# Side-chain swaps in a nanobody against a molybdopterin synthase subunit

The target is the molybdopterin synthase sulfur carrier subunit from Actinomycetota.

Target sequence: MAKALVRLPVGIAGPEGPARLECEGRTVGDALAACVAGQPRLRTRIFREDGSVWVGIFVNGHNIRQGGGLDTPLRDGDEIRLLPPIAGG

Starting nanobody, numbered sequentially rather than by an antibody scheme: QVQLQESGGGLVQAGDSLRLSCTTSGSISSSMRFGWFRQAPGEEREFGASIFFADFANYADSVKGRFTISRDNAKNTVYLQMNSLKAEDTAVYYCAAYRAWFSSGESAYKYWGQGTQVTVSS

Structure prediction before any mutation:
Amino acid sequence: MAKALVRLPVGIAGPEGPARLECEGRTVGDALAACVAGQPRLRTRIFREDGSVWVGIFVNGHNIRQGGGLDTPLRDGDEIRLLPPIAGG
Amino acid sequence: QVQLQESGGGLVQAGDSLRLSCTTSGSISSSMRFGWFRQAPGEEREFGASIFFADFANYADSVKGRFTISRDNAKNTVYLQMNSLKAEDTAVYYCAAYRAWFSSGESAYKYWGQGTQVTVSS
């Protein structure tokens, strides 16, 4: 298990939501799922109803889509940045 | 490669419950998503429920509140508990596994079981 810092922009967390969360997991996916399990509004802003991800996810500046995806391993002190989807591209 | 085998289908009366099982083979990660889809005669296959990680479950509106998806990672098994069954729940039920984290819909599921028939008489 690794402790990582998740940075959430206002477009994901909402104006009253947290800008930062400390989350724990072996992988990016594990950490995000565990961190939002009790937060249904935040969960739906990151995951679609079928469980697919619709936000950008960067670990230490690197886009996980070009690597291991949600199976990307975490180390203590890693930073996970979430980016909202860009409308229209 | 993941292979999927459904079981637990059968003939029941309206109002009854059934529990479907989907046993997987091969290596799976906690981030692999599983879904249950169903296809009634003459209809397109439709989404029923999905689960990923330990407990992120999502349901189609037609089954919400009556069906519960769960998984037991130690047994490599995904379950669909179907309560308060109705005649319109009659269908072949398919278990599917999903490896495309950033894609949605049926096309994102790569691995499919053979299906199990559920028939609900009224």

All structures and outcomes here are computed, not measured, and each effect comes from comparing how predicted interfaces score.

## Round 1: S31N and Y109H

This pair scores below the starting design, which remains the baseline. The binder's Ser31, in CDR1, hydrogen-bonds to the target's Asp71, while Tyr109 in CDR3 has no lasting contact. The variant yields no reliable pose, so neither swap can be singled out.

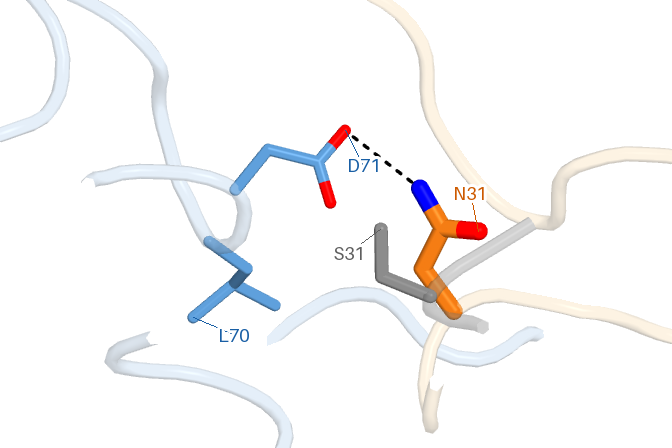
S31N beside the target's Leu70 and Asp71, with the old side chain gray, the new one orange and target residues blue. The close-ups each come from a single predicted structure, whose polar contacts are dashed; only those that persist from model to model count as bonds in the text.

## Round 2: R33K and F52L

Together, these swaps score below the baseline. The binder's Arg33 (CDR1) lies against the target's Gly51 and Ser52 and hydrogen-bonds to the Gly51 backbone, while its Phe52 (CDR2) touches target Phe47 and Gly51. The smaller replacements may cover this loop less well, but their pose is too uncertain to tell.

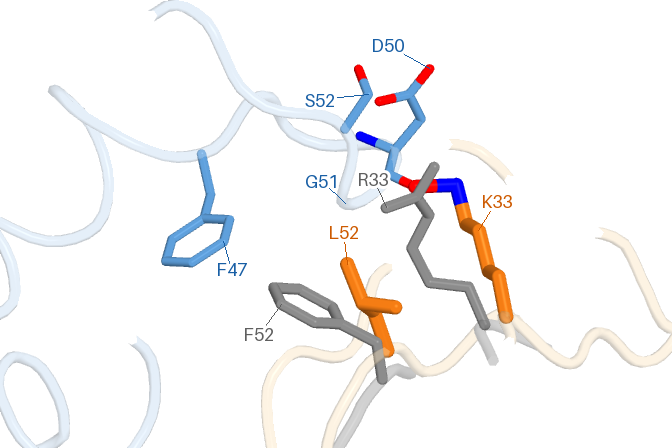
F52L and R33K with target Phe47, Asp50, Gly51 and Ser52.

## Round 3: F102Y

Tyrosine scores below the baseline's phenylalanine. In CDR3, Phe102 rests on the target's Val53, Ile64 and Arg65. The variant cannot be placed with confidence, perhaps because this largely greasy patch offers the added hydroxyl no suitable partner.

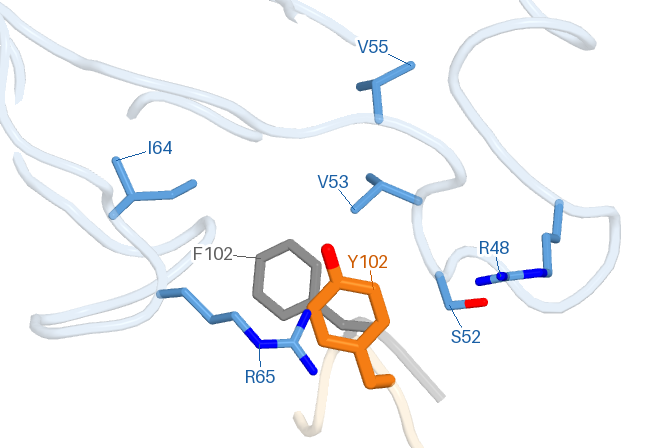
F102Y among target residues including Val53, Ile64 and Arg65.

## Round 4: S31T and F102W

The double swap scores above the baseline and replaces it. Thr31 keeps the hydrogen bond to target Asp71 and adds packing against Gly29 and Leu70. Trp102 retains the phenylalanine's partners, reaches target Ile57 and Gly69, and hydrogen-bonds to the Val55 backbone. The binder's Ser104 also gains hydrogen bonds to target Asp50 and Ser52.

Tryptophan offers both a broader ring and an NH donor, which plausibly suits a greasy patch with accessible backbone. The credit, though, belongs to the pair.

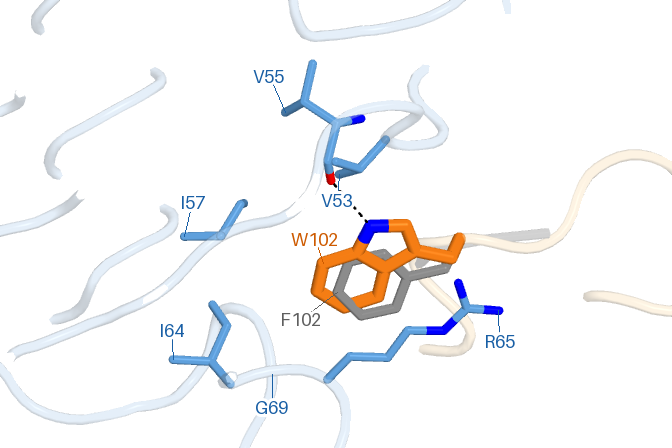
F102W with target Val53, Val55, Ile57, Ile64, Arg65 and Gly69.

## Round 5: A54L and Y98D

This variant scores above the baseline, and both swaps carry forward. Ala54 in CDR2 has no consistent contact, whereas Leu54 reaches the target's Ala33, Val36 and Phe47, and its backbone hydrogen-bonds to Arg43. Position 98 in CDR3 has no stable partner before or after.

Nearby contacts shift: the binder's Phe52 trades target Phe47 and Leu70 for Ser52, and its Ser30 loses a hydrogen bond to target Asp30. Leucine filling a hydrophobic gap is a reasonable explanation, but an indirect effect of Asp98 remains possible.

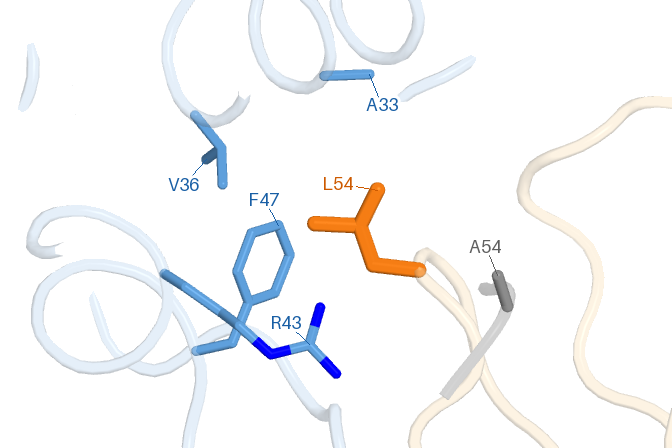
A54L with target Ala33, Val36, Arg43 and Phe47, the old binder overlaid on the new pose.

## Round 6: W102I and S104P

The result scores far below the baseline, with no dependable pose. Isoleucine lacks the broad ring of Trp102 and its donor for the target's Val55 backbone. Proline removes the Ser104 hydroxyl that bonds to target Asp50, and it constrains CDR3. Either change could be responsible.

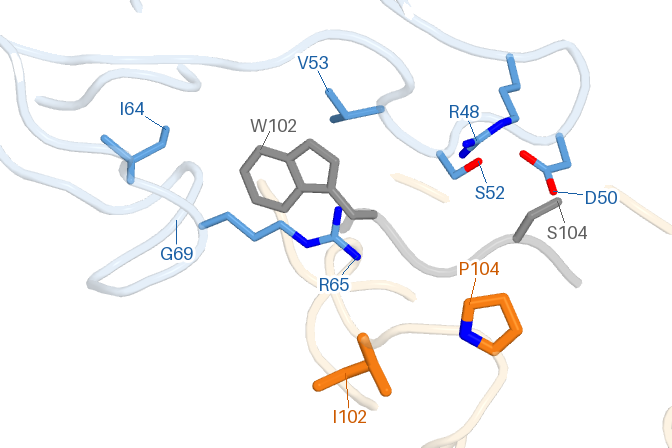
W102I and S104P overlaid on the earlier design's pose, near target Arg48, Asp50, Val53 and Ile64.

## Round 7: S29R and F52T

These two swaps score far below the baseline. In CDR1, Arg29 turns serine's hydrogen bond with target Asp71 into a salt bridge. Thr52, however, touches only target Gly51, where phenylalanine also covers Ser52. The binder's Leu54 loses its bond to target Arg43, and Phe56 slips off Asp50 and Gly51. The new charge pair may not make up for a looser CDR2.

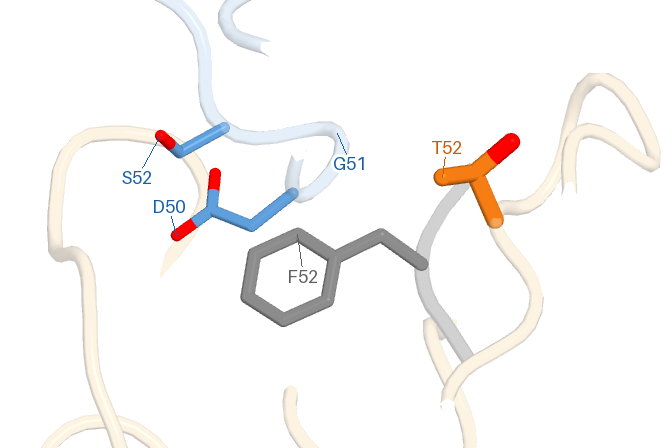
F52T beside target Asp50, Gly51 and Ser52.

## Round 8: S29D and F56A

The combination scores far below the baseline and leaves the pose unresolved. The binder's Phe56, in CDR2, spans target Arg43, Phe47 and Glu49 through Gly51, far more than alanine could cover. Asp29 also puts a negative charge where serine bonds to the target's acidic Asp71. Both are plausible liabilities.

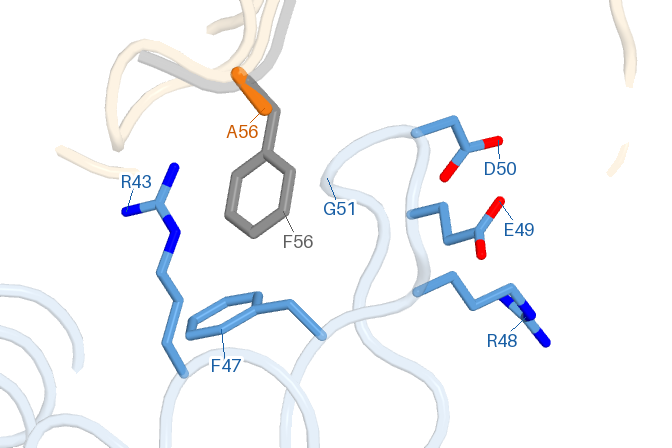
F56A overlaid on the earlier design's pose, with target Arg43 and Phe47 through Gly51.

## Round 9: A108D

Aspartate scores above alanine here and joins the baseline. Neither residue makes a steady contact from this CDR3 position. The binder's Trp102 actually loses a backbone hydrogen bond to target Arg48, and Ser104 lets go of Arg48 and Asp50. The contacts do not explain the gain.

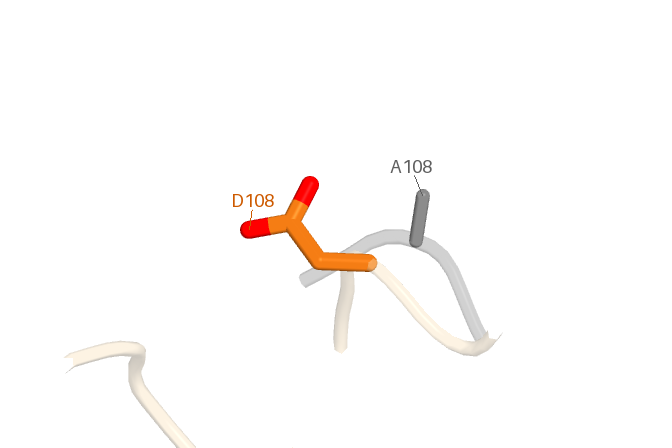
A108D, with no target residue close enough to draw.

## Round 10: W101F

With this single swap, the design scores far below the baseline. In CDR3, Trp101 lies along the target's Gly68, Gly69, Leu70 and Asp71. Phe101 keeps the backbone-to-backbone hydrogen bond with target Val53 but covers only Gly69 and Leu70. Glycines leave the main chain exposed, and the larger flat ring probably fits that surface better.

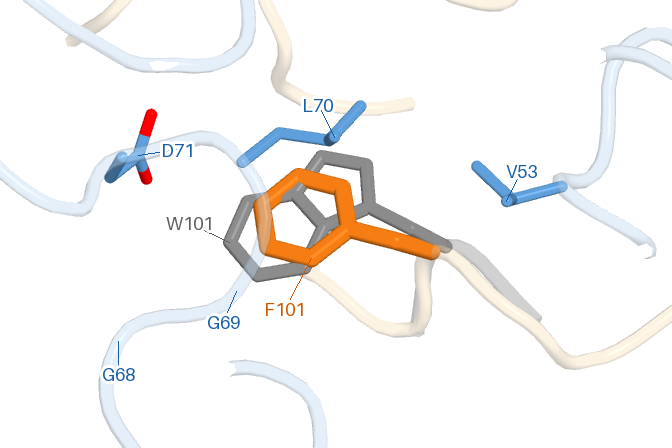
W101F with target Val53 and Gly68 through Asp71.

## Round 11: F53Y

One added hydroxyl leaves the design scoring far below the baseline. The binder's Phe53, in CDR2, nestles against target Gly29, Phe47 and Leu70. Tyrosine gives no trustworthy pose, which suggests that this nonpolar site has little room for a polar tip.

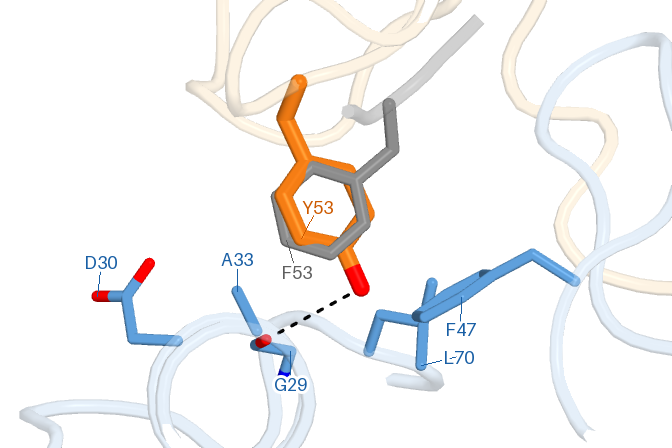
F53Y with target Gly29, Asp30, Ala33, Phe47 and Leu70.

## Round 12: F52R

Arginine scores above the baseline and is kept. Like the phenylalanine, Arg52 lies against the target's Asp50, Gly51 and Ser52, but it adds a salt bridge to Asp50 and a hydrogen bond to that residue's backbone. The binder's Trp102 and Ser104 also recover the contacts lost in round 9.

Arginine seems to suit this acidic loop because it supplies reach and positive charge together. Leucine and threonine, each tried alongside another swap, offer neither.

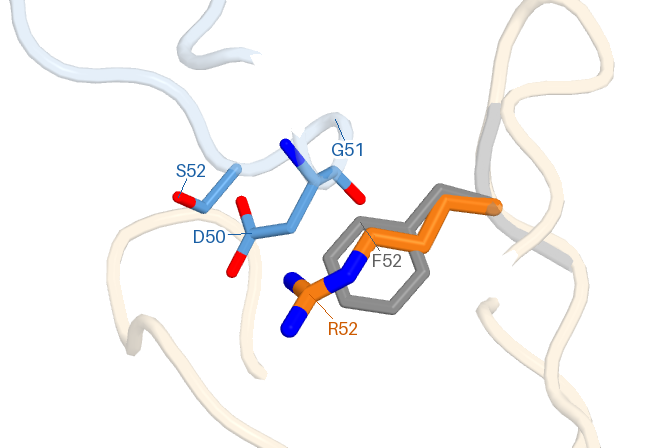
F52R beside target Asp50, Gly51 and Ser52.

## Round 13: W102D and S104Y

This design scores far below the baseline. Asp102 forms a salt bridge with target Arg65 but gives up all of tryptophan's packing and hydrogen bonds. Tyr104 leans on target Arg48 and Asp50 without serine's hydrogen bond. The binder's Trp101 shifts toward target Val53, Ile64 and Arg65, apparently into the vacated space.

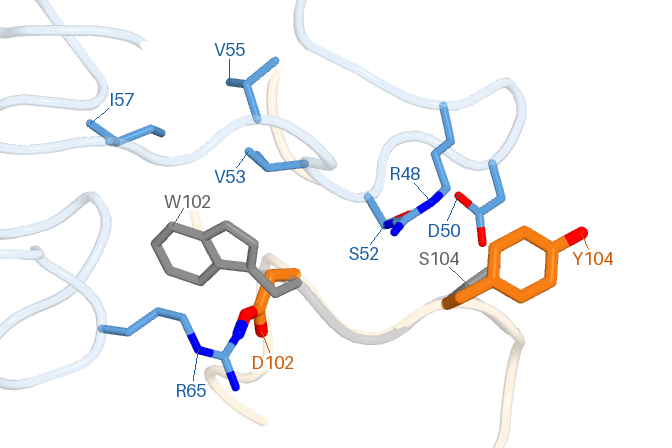
W102D and S104Y near target Arg48, Asp50, Val53 and Arg65.

## Round 14: W102E

On its own, glutamate scores below the baseline. Glu102 keeps the backbone hydrogen bond to target Arg48 and pairs with Arg65, but tryptophan's packing and its bond to Val55 disappear. The binder's Trp101 again moves over, leaving target Gly68 and Asp71. A salt bridge appears to be a poor trade for covering this patch.

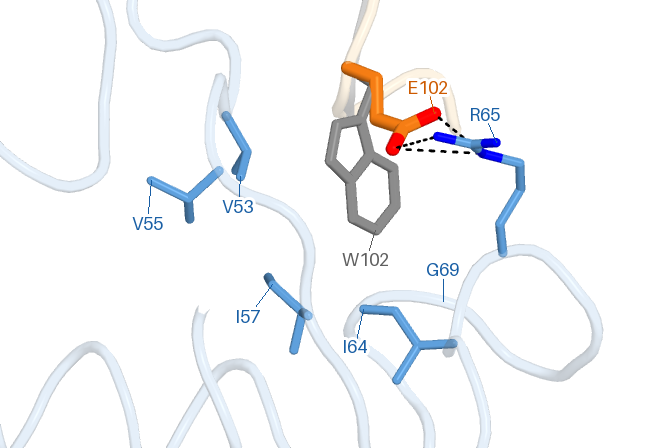
W102E with target Val53, Val55, Ile57, Ile64, Arg65 and Gly69.

## Round 15: F53G

Glycine scores far below the baseline, and no convincing pose emerges. The swap removes the ring that meets target Gly29, Phe47 and Leu70, and may also make CDR2 floppier. Taken with the tyrosine result, this points to a site that needs filling with a closely fitting nonpolar group.

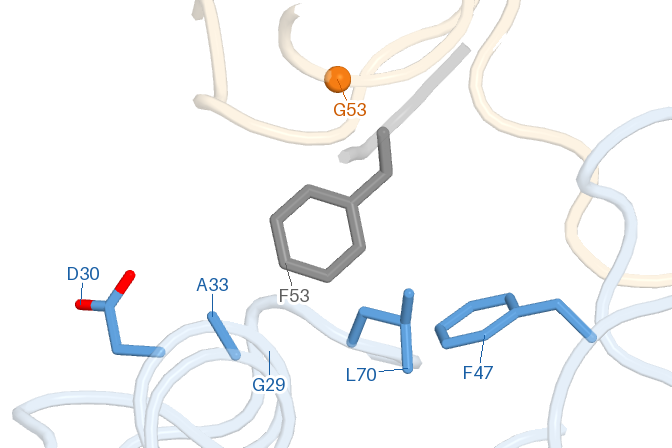
F53G overlaid on the earlier design's pose, near target Gly29, Phe47 and Leu70.

## Round 16: F56H and W102D

The pair scores far below the baseline, without a settled pose. Histidine puts a smaller, more polar ring where Phe56 covers target Arg43, Phe47 and Glu49 through Gly51. Aspartate again strips away the Trp102 ring. Since Asp102 also features in round 13's drop, this says little about histidine alone.

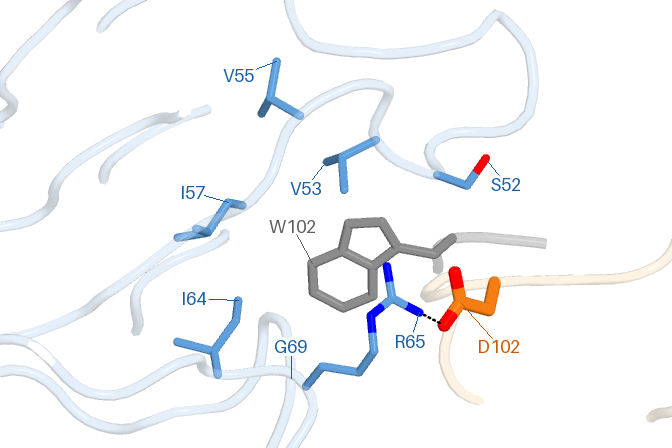
W102D among target residues including Val53, Ile57, Ile64 and Arg65.

## The final design

The best design is the baseline from round 12, carrying S31T, F52R, A54L, Y98D, F102W and A108D. It scores far above the start, and its interface is predicted with confidence.

Final sequence: QVQLQESGGGLVQAGDSLRLSCTTSGSISSTMRFGWFRQAPGEEREFGASIRFLDFANYADSVKGRFTISRDNAKNTVYLQMNSLKAEDTAVYYCAADRAWWSSGESDYKYWGQGTQVTVSS

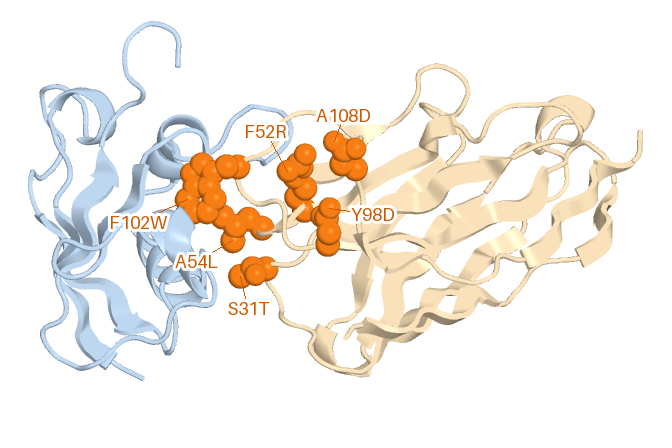
The whole final complex, with the target pale blue, the binder pale orange and the side chains that differ from the start as orange spheres.

## What this target wants from a binder

The predictions favor two tryptophans in CDR3. The binder's Trp101 covers target Gly68 through Asp71, while Trp102 sits on Val53, Ile57, Ile64 and Arg65 and bonds to the Val55 backbone. In CDR2, they favor nonpolar side chains around the target's Phe47: phenylalanine at 53 and, on evidence from paired swaps, leucine at 54 and phenylalanine at 56.

Two target aspartates anchor the polar contacts. Asp50 pairs with the binder's Arg52 and hydrogen-bonds with Asn58, Ser104 and Gly105. Asp71 takes hydrogen bonds from the small hydroxyl side chains of Ser29 and Thr31, plus a salt bridge from Arg99. The binder's Asp98 and Asp108 have no clear interface role.

The modelled results argue against shrinking the rings at 53 or 101, putting tyrosine at 53 or 102, and placing an acid at 102. A salt bridge is predicted to help where the packing survives, as with Arg52, and the variants that gain one while losing packing all score lower.